Interviewer: The target is a sugar kinase from Bacteroidales: MDTYERLTKTKELAAYLQSYIIIKGSWSTVVTPEGNCYFNPTGNPGMATAGSGDVLTGILAALLAQGYTQEDACRLGVYVHGLAGDIAAEEKGEIGTTSSDLIDALPTAWKKLTETKGRFTKE

The starting design is an 89-residue minibinder: SNRSNKPYAIGSKQFIIADIEEKKDYLELTLVPPNGGKPLVVRLDKEKIGDSPLGIAEELLYKIYGVEVKDEDSDETIENKVKNAILAQ

Here is the predicted structure of the unmutated complex.
Amino acid sequence: MDTYERLTKTKELAAYLQSYIIIKGSWSTVVTPEGNCYFNPTGNPGMATAGSGDVLTGILAALLAQGYTQEDACRLGVYVHGLAGDIAAEEKGEIGTTSSDLIDALPTAWKKLTETKGRFTKE
Amino acid sequence: SNRSNKPYAIGSKQFIIADIEEKKDYLELTLVPPNGGKPLVVRLDKEKIGDSPLGIAEELLYKIYGVEVKDEDSDETIENKVKNAILAQ
């Protein structure tokens, strides 16, 4: 199944279920129930390691538990997950990166995110 | 009698589908509940779902909510089945 066909089928599935769907890759894609796609710019091939998906799943669950909307949880979650992977790859190289390295990089990724965004409120 | 190709209006309590992994005989989906609860892993037999998003959606409704979608069900009937299943949880 080619990339275009997969994206089209994923949009249909998201609409049928009224669910957000994450298409994993070096750069993840968030597909919305409305058929929109958000292409995540963080992440690298080294994140194709055992346990990387479990880390993302944990990040999503934590953000939802904190009260983020599903859309914000997906977009912020894939971004910080990819950023942590990029930080880990810079230190260890893409081939040597493990899920433990990814977890260890999360605090730094969060810190960078909050420093870069500055004031991002609508108040 | 024919299925609509309109999206189901199933409600706002759907899972995030965090991953879809293809295996030899099944798809493996990782679902994150809307309130941040324990993630679920669901396996869908390829023979049951076929090669269509609608087949995947129907089998998920069955596995998640116990909702059996029948050929004669209208979109409204399906929505009511899902709504009632969610409220019973």

Where do they meet?

Designer: The binder's first strand pairs with the target strand running from S19 to I22. On one side, binder I16 and V32 meet a helical surface that includes target L60 and L64. On the other, the binder's second helix lies against target L13, Y16 and L17. Every structure and effect here comes from a computed prediction of the interface, and none is measured.

Interviewer: Each variant is compared with the parent sequence, the best design so far. Might A18K be expected to bind more poorly?

Designer: Yes, far poorer binding is expected. Binder A18, on the first strand, only grazes target I22, K24, T57 and L60. With lysine, the binder cannot be placed reliably. There is probably too little room for a long, charged side chain.

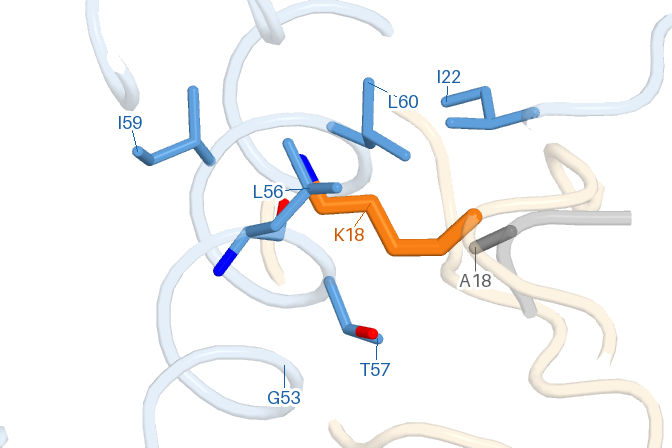
A18K laid onto the parent's pose, with the old side chain gray, the new one orange and target residues, including I22, T57 and L60, blue. Here and below, any dashes link polar atoms that lie close in one sampled model; the description keeps to bonds found in a majority of the models.

Interviewer: Does I17W render the binder less effective?

Designer: No, it is predicted to be more effective, and it becomes the parent sequence. This strand position keeps its backbone hydrogen bonds to target Y20 and I22 and its contact with I21. Tryptophan also reaches target L13 and L17, while binder N5 gains a hold on target Y16. Either the added packing or that adjustment could contribute.

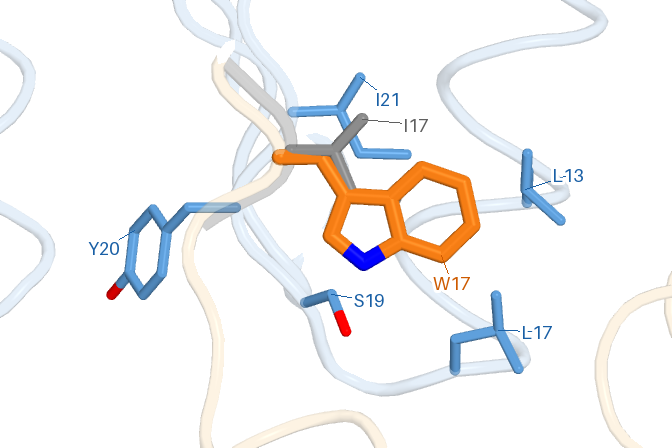
I17W beside target L13, L17, Y20 and I21.

Interviewer: Is K13R a weaker or stronger partner?

Designer: Neither, by the prediction, so lysine stays. Both residues, in the first helix, touch target Q18 and hydrogen-bond to Q70 through the backbone. The charge is also unchanged.

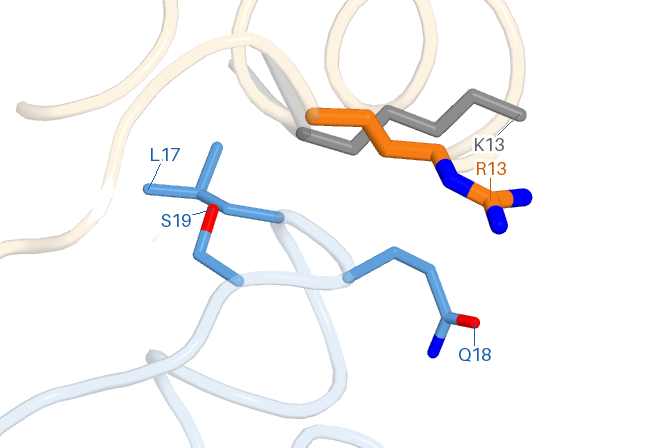
K13R near target L17, Q18 and S19.

Interviewer: Might I16L be expected to bind more poorly?

Designer: Yes, it should bind far more poorly. Binder I16 extends from the first strand to target L64, Q70 and C74. Leucine trades Q70 for target Y20 and L60, and binder S12 and K13 lose hydrogen bonds to the target. Both side chains are hydrophobic and equal in size, so shape seems to matter.

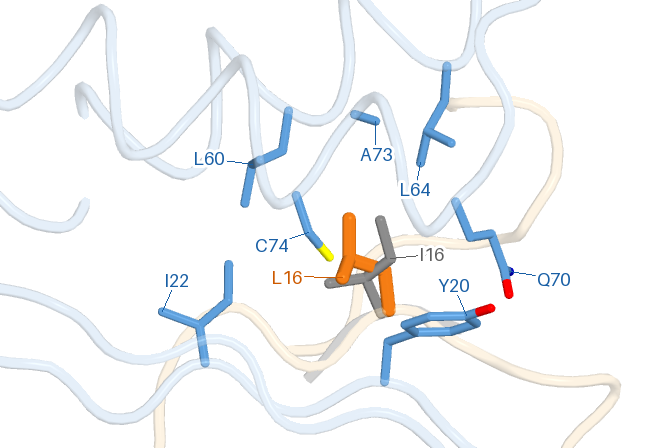
I16L among target Y20, L60, L64, Q70 and C74.

Interviewer: Does W17L+I56V make the binder less effective?

Designer: Yes, far less effective in the model. Leucine keeps the strand pairing but loses tryptophan's reach to target L13 and L17, and binder N5 lets go of target Y16. Valine at 56, in the second helix, still touches target L13. The cost cannot be assigned to either edit alone.

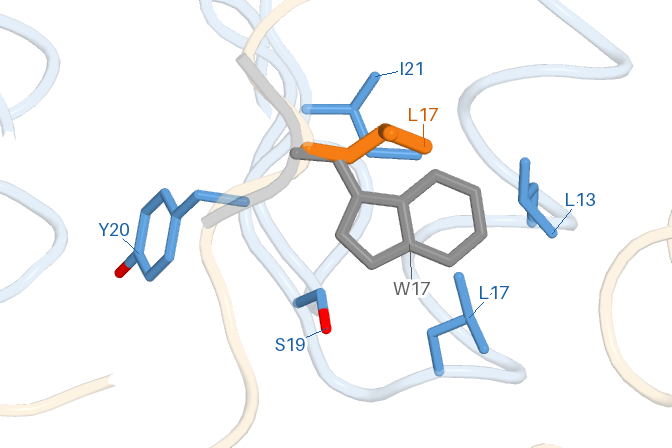
W17L beside target L13, L17 and I21.

Interviewer: Is A18G+I20R a weaker or stronger partner?

Designer: Much weaker, the prediction suggests. Binder I20 rests against target I21 in the parent, but neither new residue holds a consistent contact, and the binder sits differently. Glycine may loosen the first strand, or arginine may suit the hydrophobic neighbor poorly.

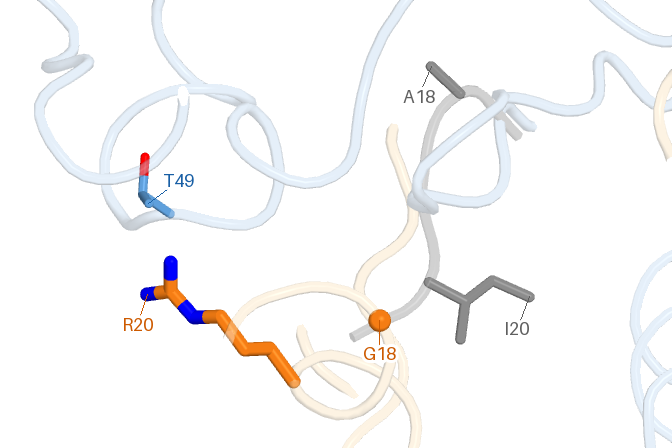
A18G+I20R, with the old binder laid onto the new pose and target T49 drawn.

Interviewer: Might P34K+L54E be expected to bind more poorly?

Designer: No, it should bind better, and both edits enter the parent sequence. In a binder loop, lysine reaches target Q70 where proline has no lasting contact. In the second helix, glutamate lies against target Y16, which leucine only brushes. Binder S12 also gains a hydrogen bond to target S19. Either edit, or both, may be responsible.

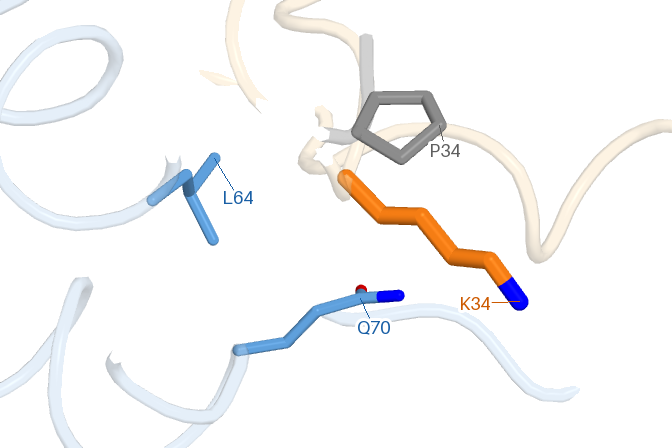
P34K near target L64 and Q70.

Interviewer: Does S12H render the binder less effective?

Designer: Yes, less effective binding is predicted. Histidine keeps this first-helix position against target L17 and preserves the backbone bond to S19, but serine's side-chain hydrogen bond to S19 disappears. A small hydroxyl probably fits here better than a ring.

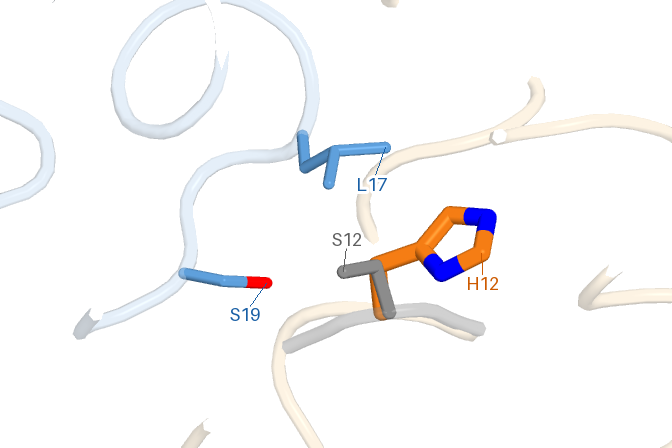
S12H beside target L17 and S19.

Interviewer: Is D19L a weaker or stronger partner?

Designer: Far weaker, as modelled. Binder D19, on the first strand, forms a salt bridge with target K24. Leucine still touches K24 and adds target G53, but it cannot pair with the positive charge, which likely explains the drop.

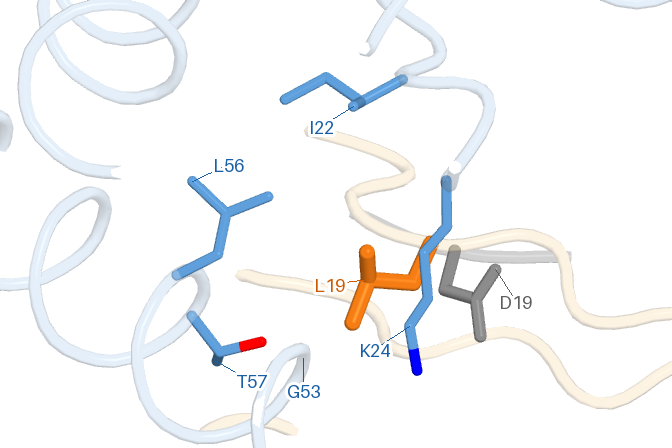
D19L near target I22, K24, G53 and T57.

Interviewer: Might W17V be expected to bind more poorly?

Designer: No, it is expected to bind better, and valine joins the parent sequence. It gives up target L13 and L17 while keeping the strand pairing and the contact with target I21. Binder N5, S12 and F15 gain hydrogen bonds, though others are lost. Valine's compact, strand-favoring shape may help, but the contacts do not fully explain why it and tryptophan both come out ahead of isoleucine.

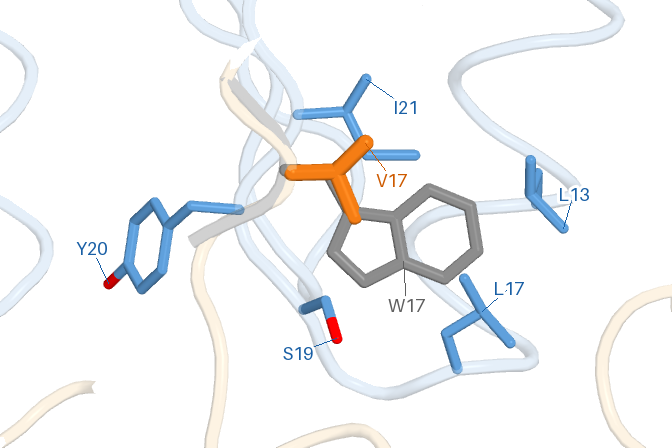
W17V beside target L13, L17, Y20 and I21.

Interviewer: Does F15H make the binder less effective?

Designer: No, it is predicted to be about equally effective, and phenylalanine stays. This strand position bonds to target S19 through its backbone, which either residue can supply.

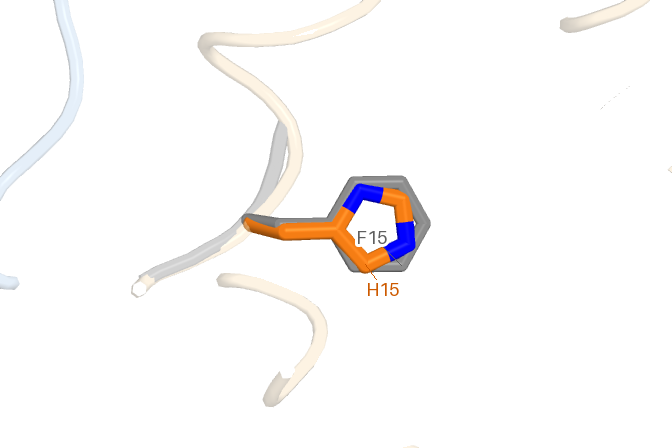
F15H, with no target residue close enough to be drawn.

Interviewer: Is A9L+P53F a weaker or stronger partner?

Designer: Much weaker, according to the prediction. In the first helix, leucine loses alanine's contact with target Q18, and binder N5 loses its bonds to the target backbone. In the second, phenylalanine adds target E12 and L13 to proline's contact with Y16. A disturbed first helix is a plausible cause, though the edits are not separated.

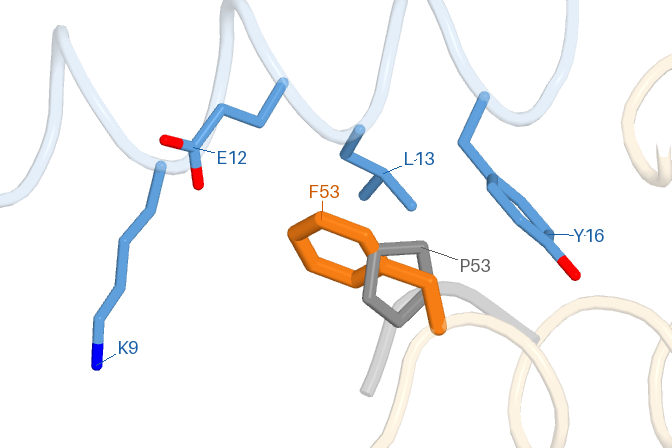
P53F near target K9, E12, L13 and Y16.

Interviewer: Might P33I+P53Y be expected to bind more poorly?

Designer: Yes, far poorer binding is expected. Binder position 33, on the second strand, only skims target L64 with either residue. Tyrosine keeps target Y16, adds E12 and L13, and hydrogen-bonds to E12. Meanwhile the first helix rearranges its bonds to the target backbone. These contacts do not show which edit is costly.

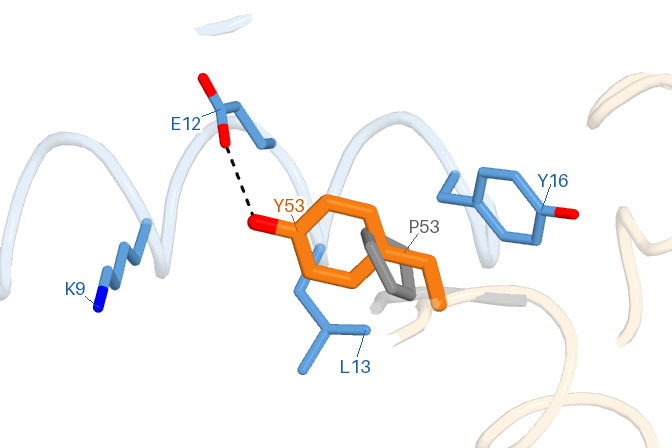
P53Y near target K9, E12, L13 and Y16.

Interviewer: Does I56F render the binder less effective?

Designer: No, computed binding is about the same, so isoleucine stays. The ring reaches from the second helix to target L17 as well as L13, while binder I20 loses touch with target I21. The gain and loss may cancel.

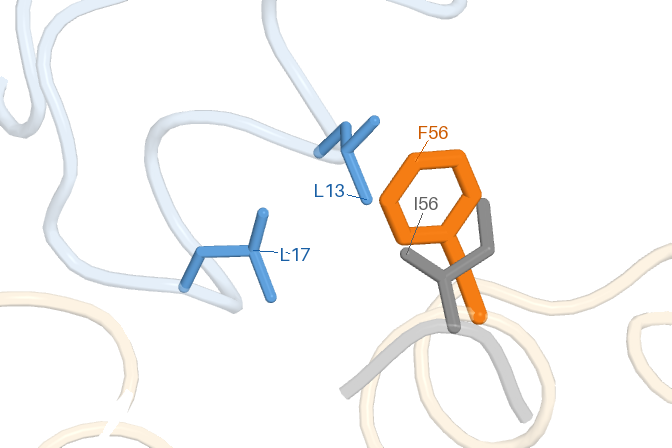
I56F beside target L13 and L17.

Interviewer: Is I16Y+L60I a weaker or stronger partner?

Designer: Far weaker in the prediction, with no dependable placement of the binder. In the parent, binder I16 nestles among target Y20, L64, Q70 and C74, and binder L60, in the second helix, touches target L17. Tyrosine may overfill a site already sensitive to leucine, but L60I could contribute.

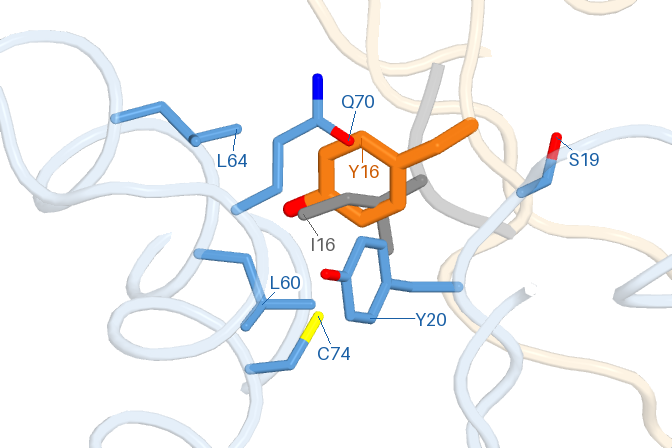
I16Y among target Y20, L60, L64, Q70 and C74.

Interviewer: Might K34L+P53L be expected to bind more poorly?

Designer: No, predicted binding is similar, and the parent sequence stands. Leucine at 34 adds target L64 to Q70, and leucine at 53 adds target E12 and L13 to Y16. However, binder F15 loses its backbone bond and I16 some of its packing, perhaps offsetting the extra hydrophobic contact.

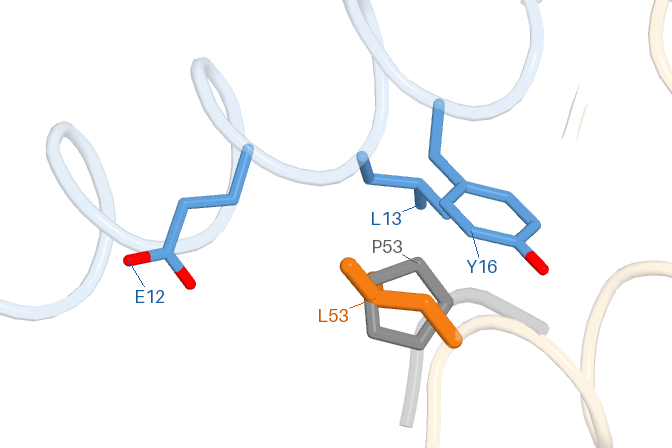
P53L beside target E12, L13 and Y16.

Interviewer: Does P53Y alone make the binder less effective?

Designer: No, it is modelled as about equally effective, so proline stays. Tyrosine again hydrogen-bonds to target E12 and lies against L13 and Y16, while binder E54 loses target Y16. This points to P33I, alone or in combination with tyrosine, as the problem in P33I+P53Y.

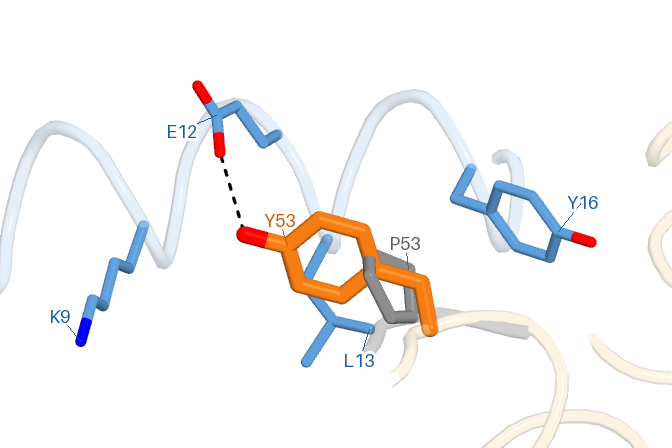
P53Y with target K9, E12, L13 and Y16.

Interviewer: Is A57M a weaker or stronger partner?

Designer: Much weaker, the model indicates. Binder A57 faces target Y16 from the second helix, and methionine touches target L17 as well. No lost contact explains the result. Possibly the helices lie too close to take the larger side chain comfortably.

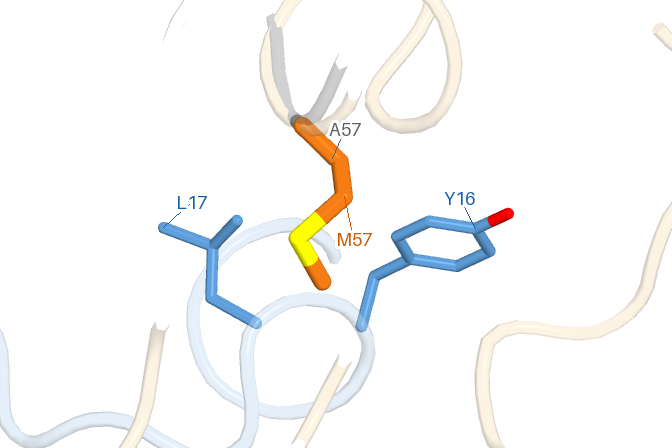
A57M beside target Y16 and L17.

Interviewer: Might P53K be expected to bind more poorly?

Designer: Yes, poorer binding is expected. Lysine adds target E12 and L13 to proline's contact with Y16, yet forms no salt bridge with E12. Since tyrosine is tolerated, an unpaired charge against this partly hydrophobic patch is a likelier cause than size.

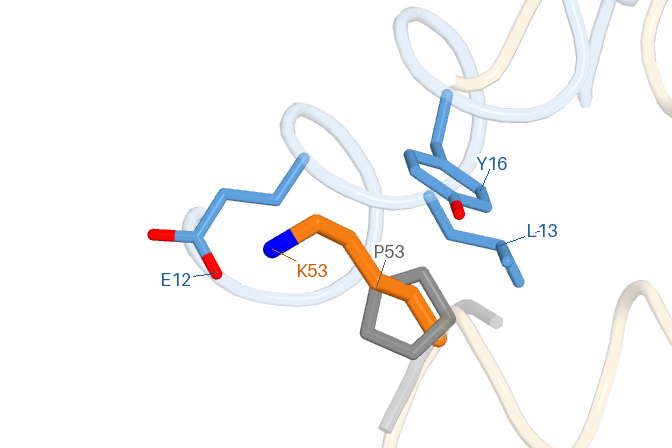
P53K beside target E12, L13 and Y16.

Interviewer: Which design ranks best overall?

Designer: The one carrying I17V+P34K+L54E, which is predicted to bind far better than the start, with a confidently modelled interface. Its sequence is: SNRSNKPYAIGSKQFIVADIEEKKDYLELTLVPKNGGKPLVVRLDKEKIGDSPEGIAEELLYKIYGVEVKDEDSDETIENKVKNAILAQ

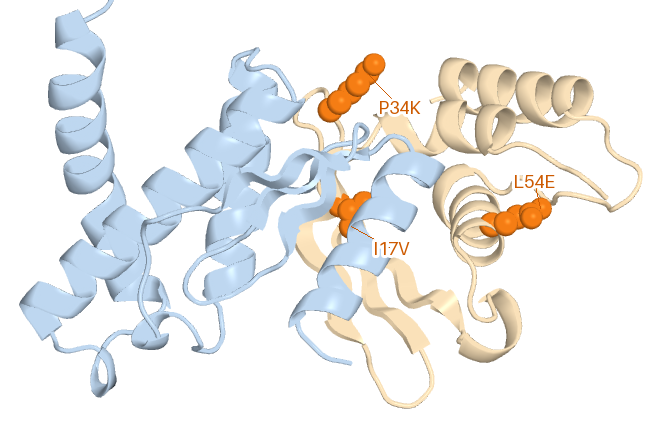
The final complex, with the target pale blue, the binder pale orange and the side chains of I17V+P34K+L54E as orange spheres.

Interviewer: What does this target want from a binder?

Designer: The predictions favor a strand that pairs with the backbone of target Y20 and I22. Along that binder strand, they favor isoleucine at 16 for the site around target L64 and C74, valine at 17 against target I21, a small alanine at 18, and aspartate at 19 to pair with target K24.

Around the strand, they favor small residues where the binder's helices meet target Y16 and L17, namely serine at 12 and alanine at 57. Lysine at 34 and glutamate at 54 are favored as a pair, reaching target Q70 and Y16. There is some freedom at binder positions 15, 53 and 56, where histidine, tyrosine and phenylalanine respectively change little.

They argue against leucine at binder position 16, lysine at 18 or 53, losing the charge at 19, adding bulk at 12 or 57, and probably replacing P33. Extra contacts alone do not bring better predicted binding, so the close fit along the paired strand comes first.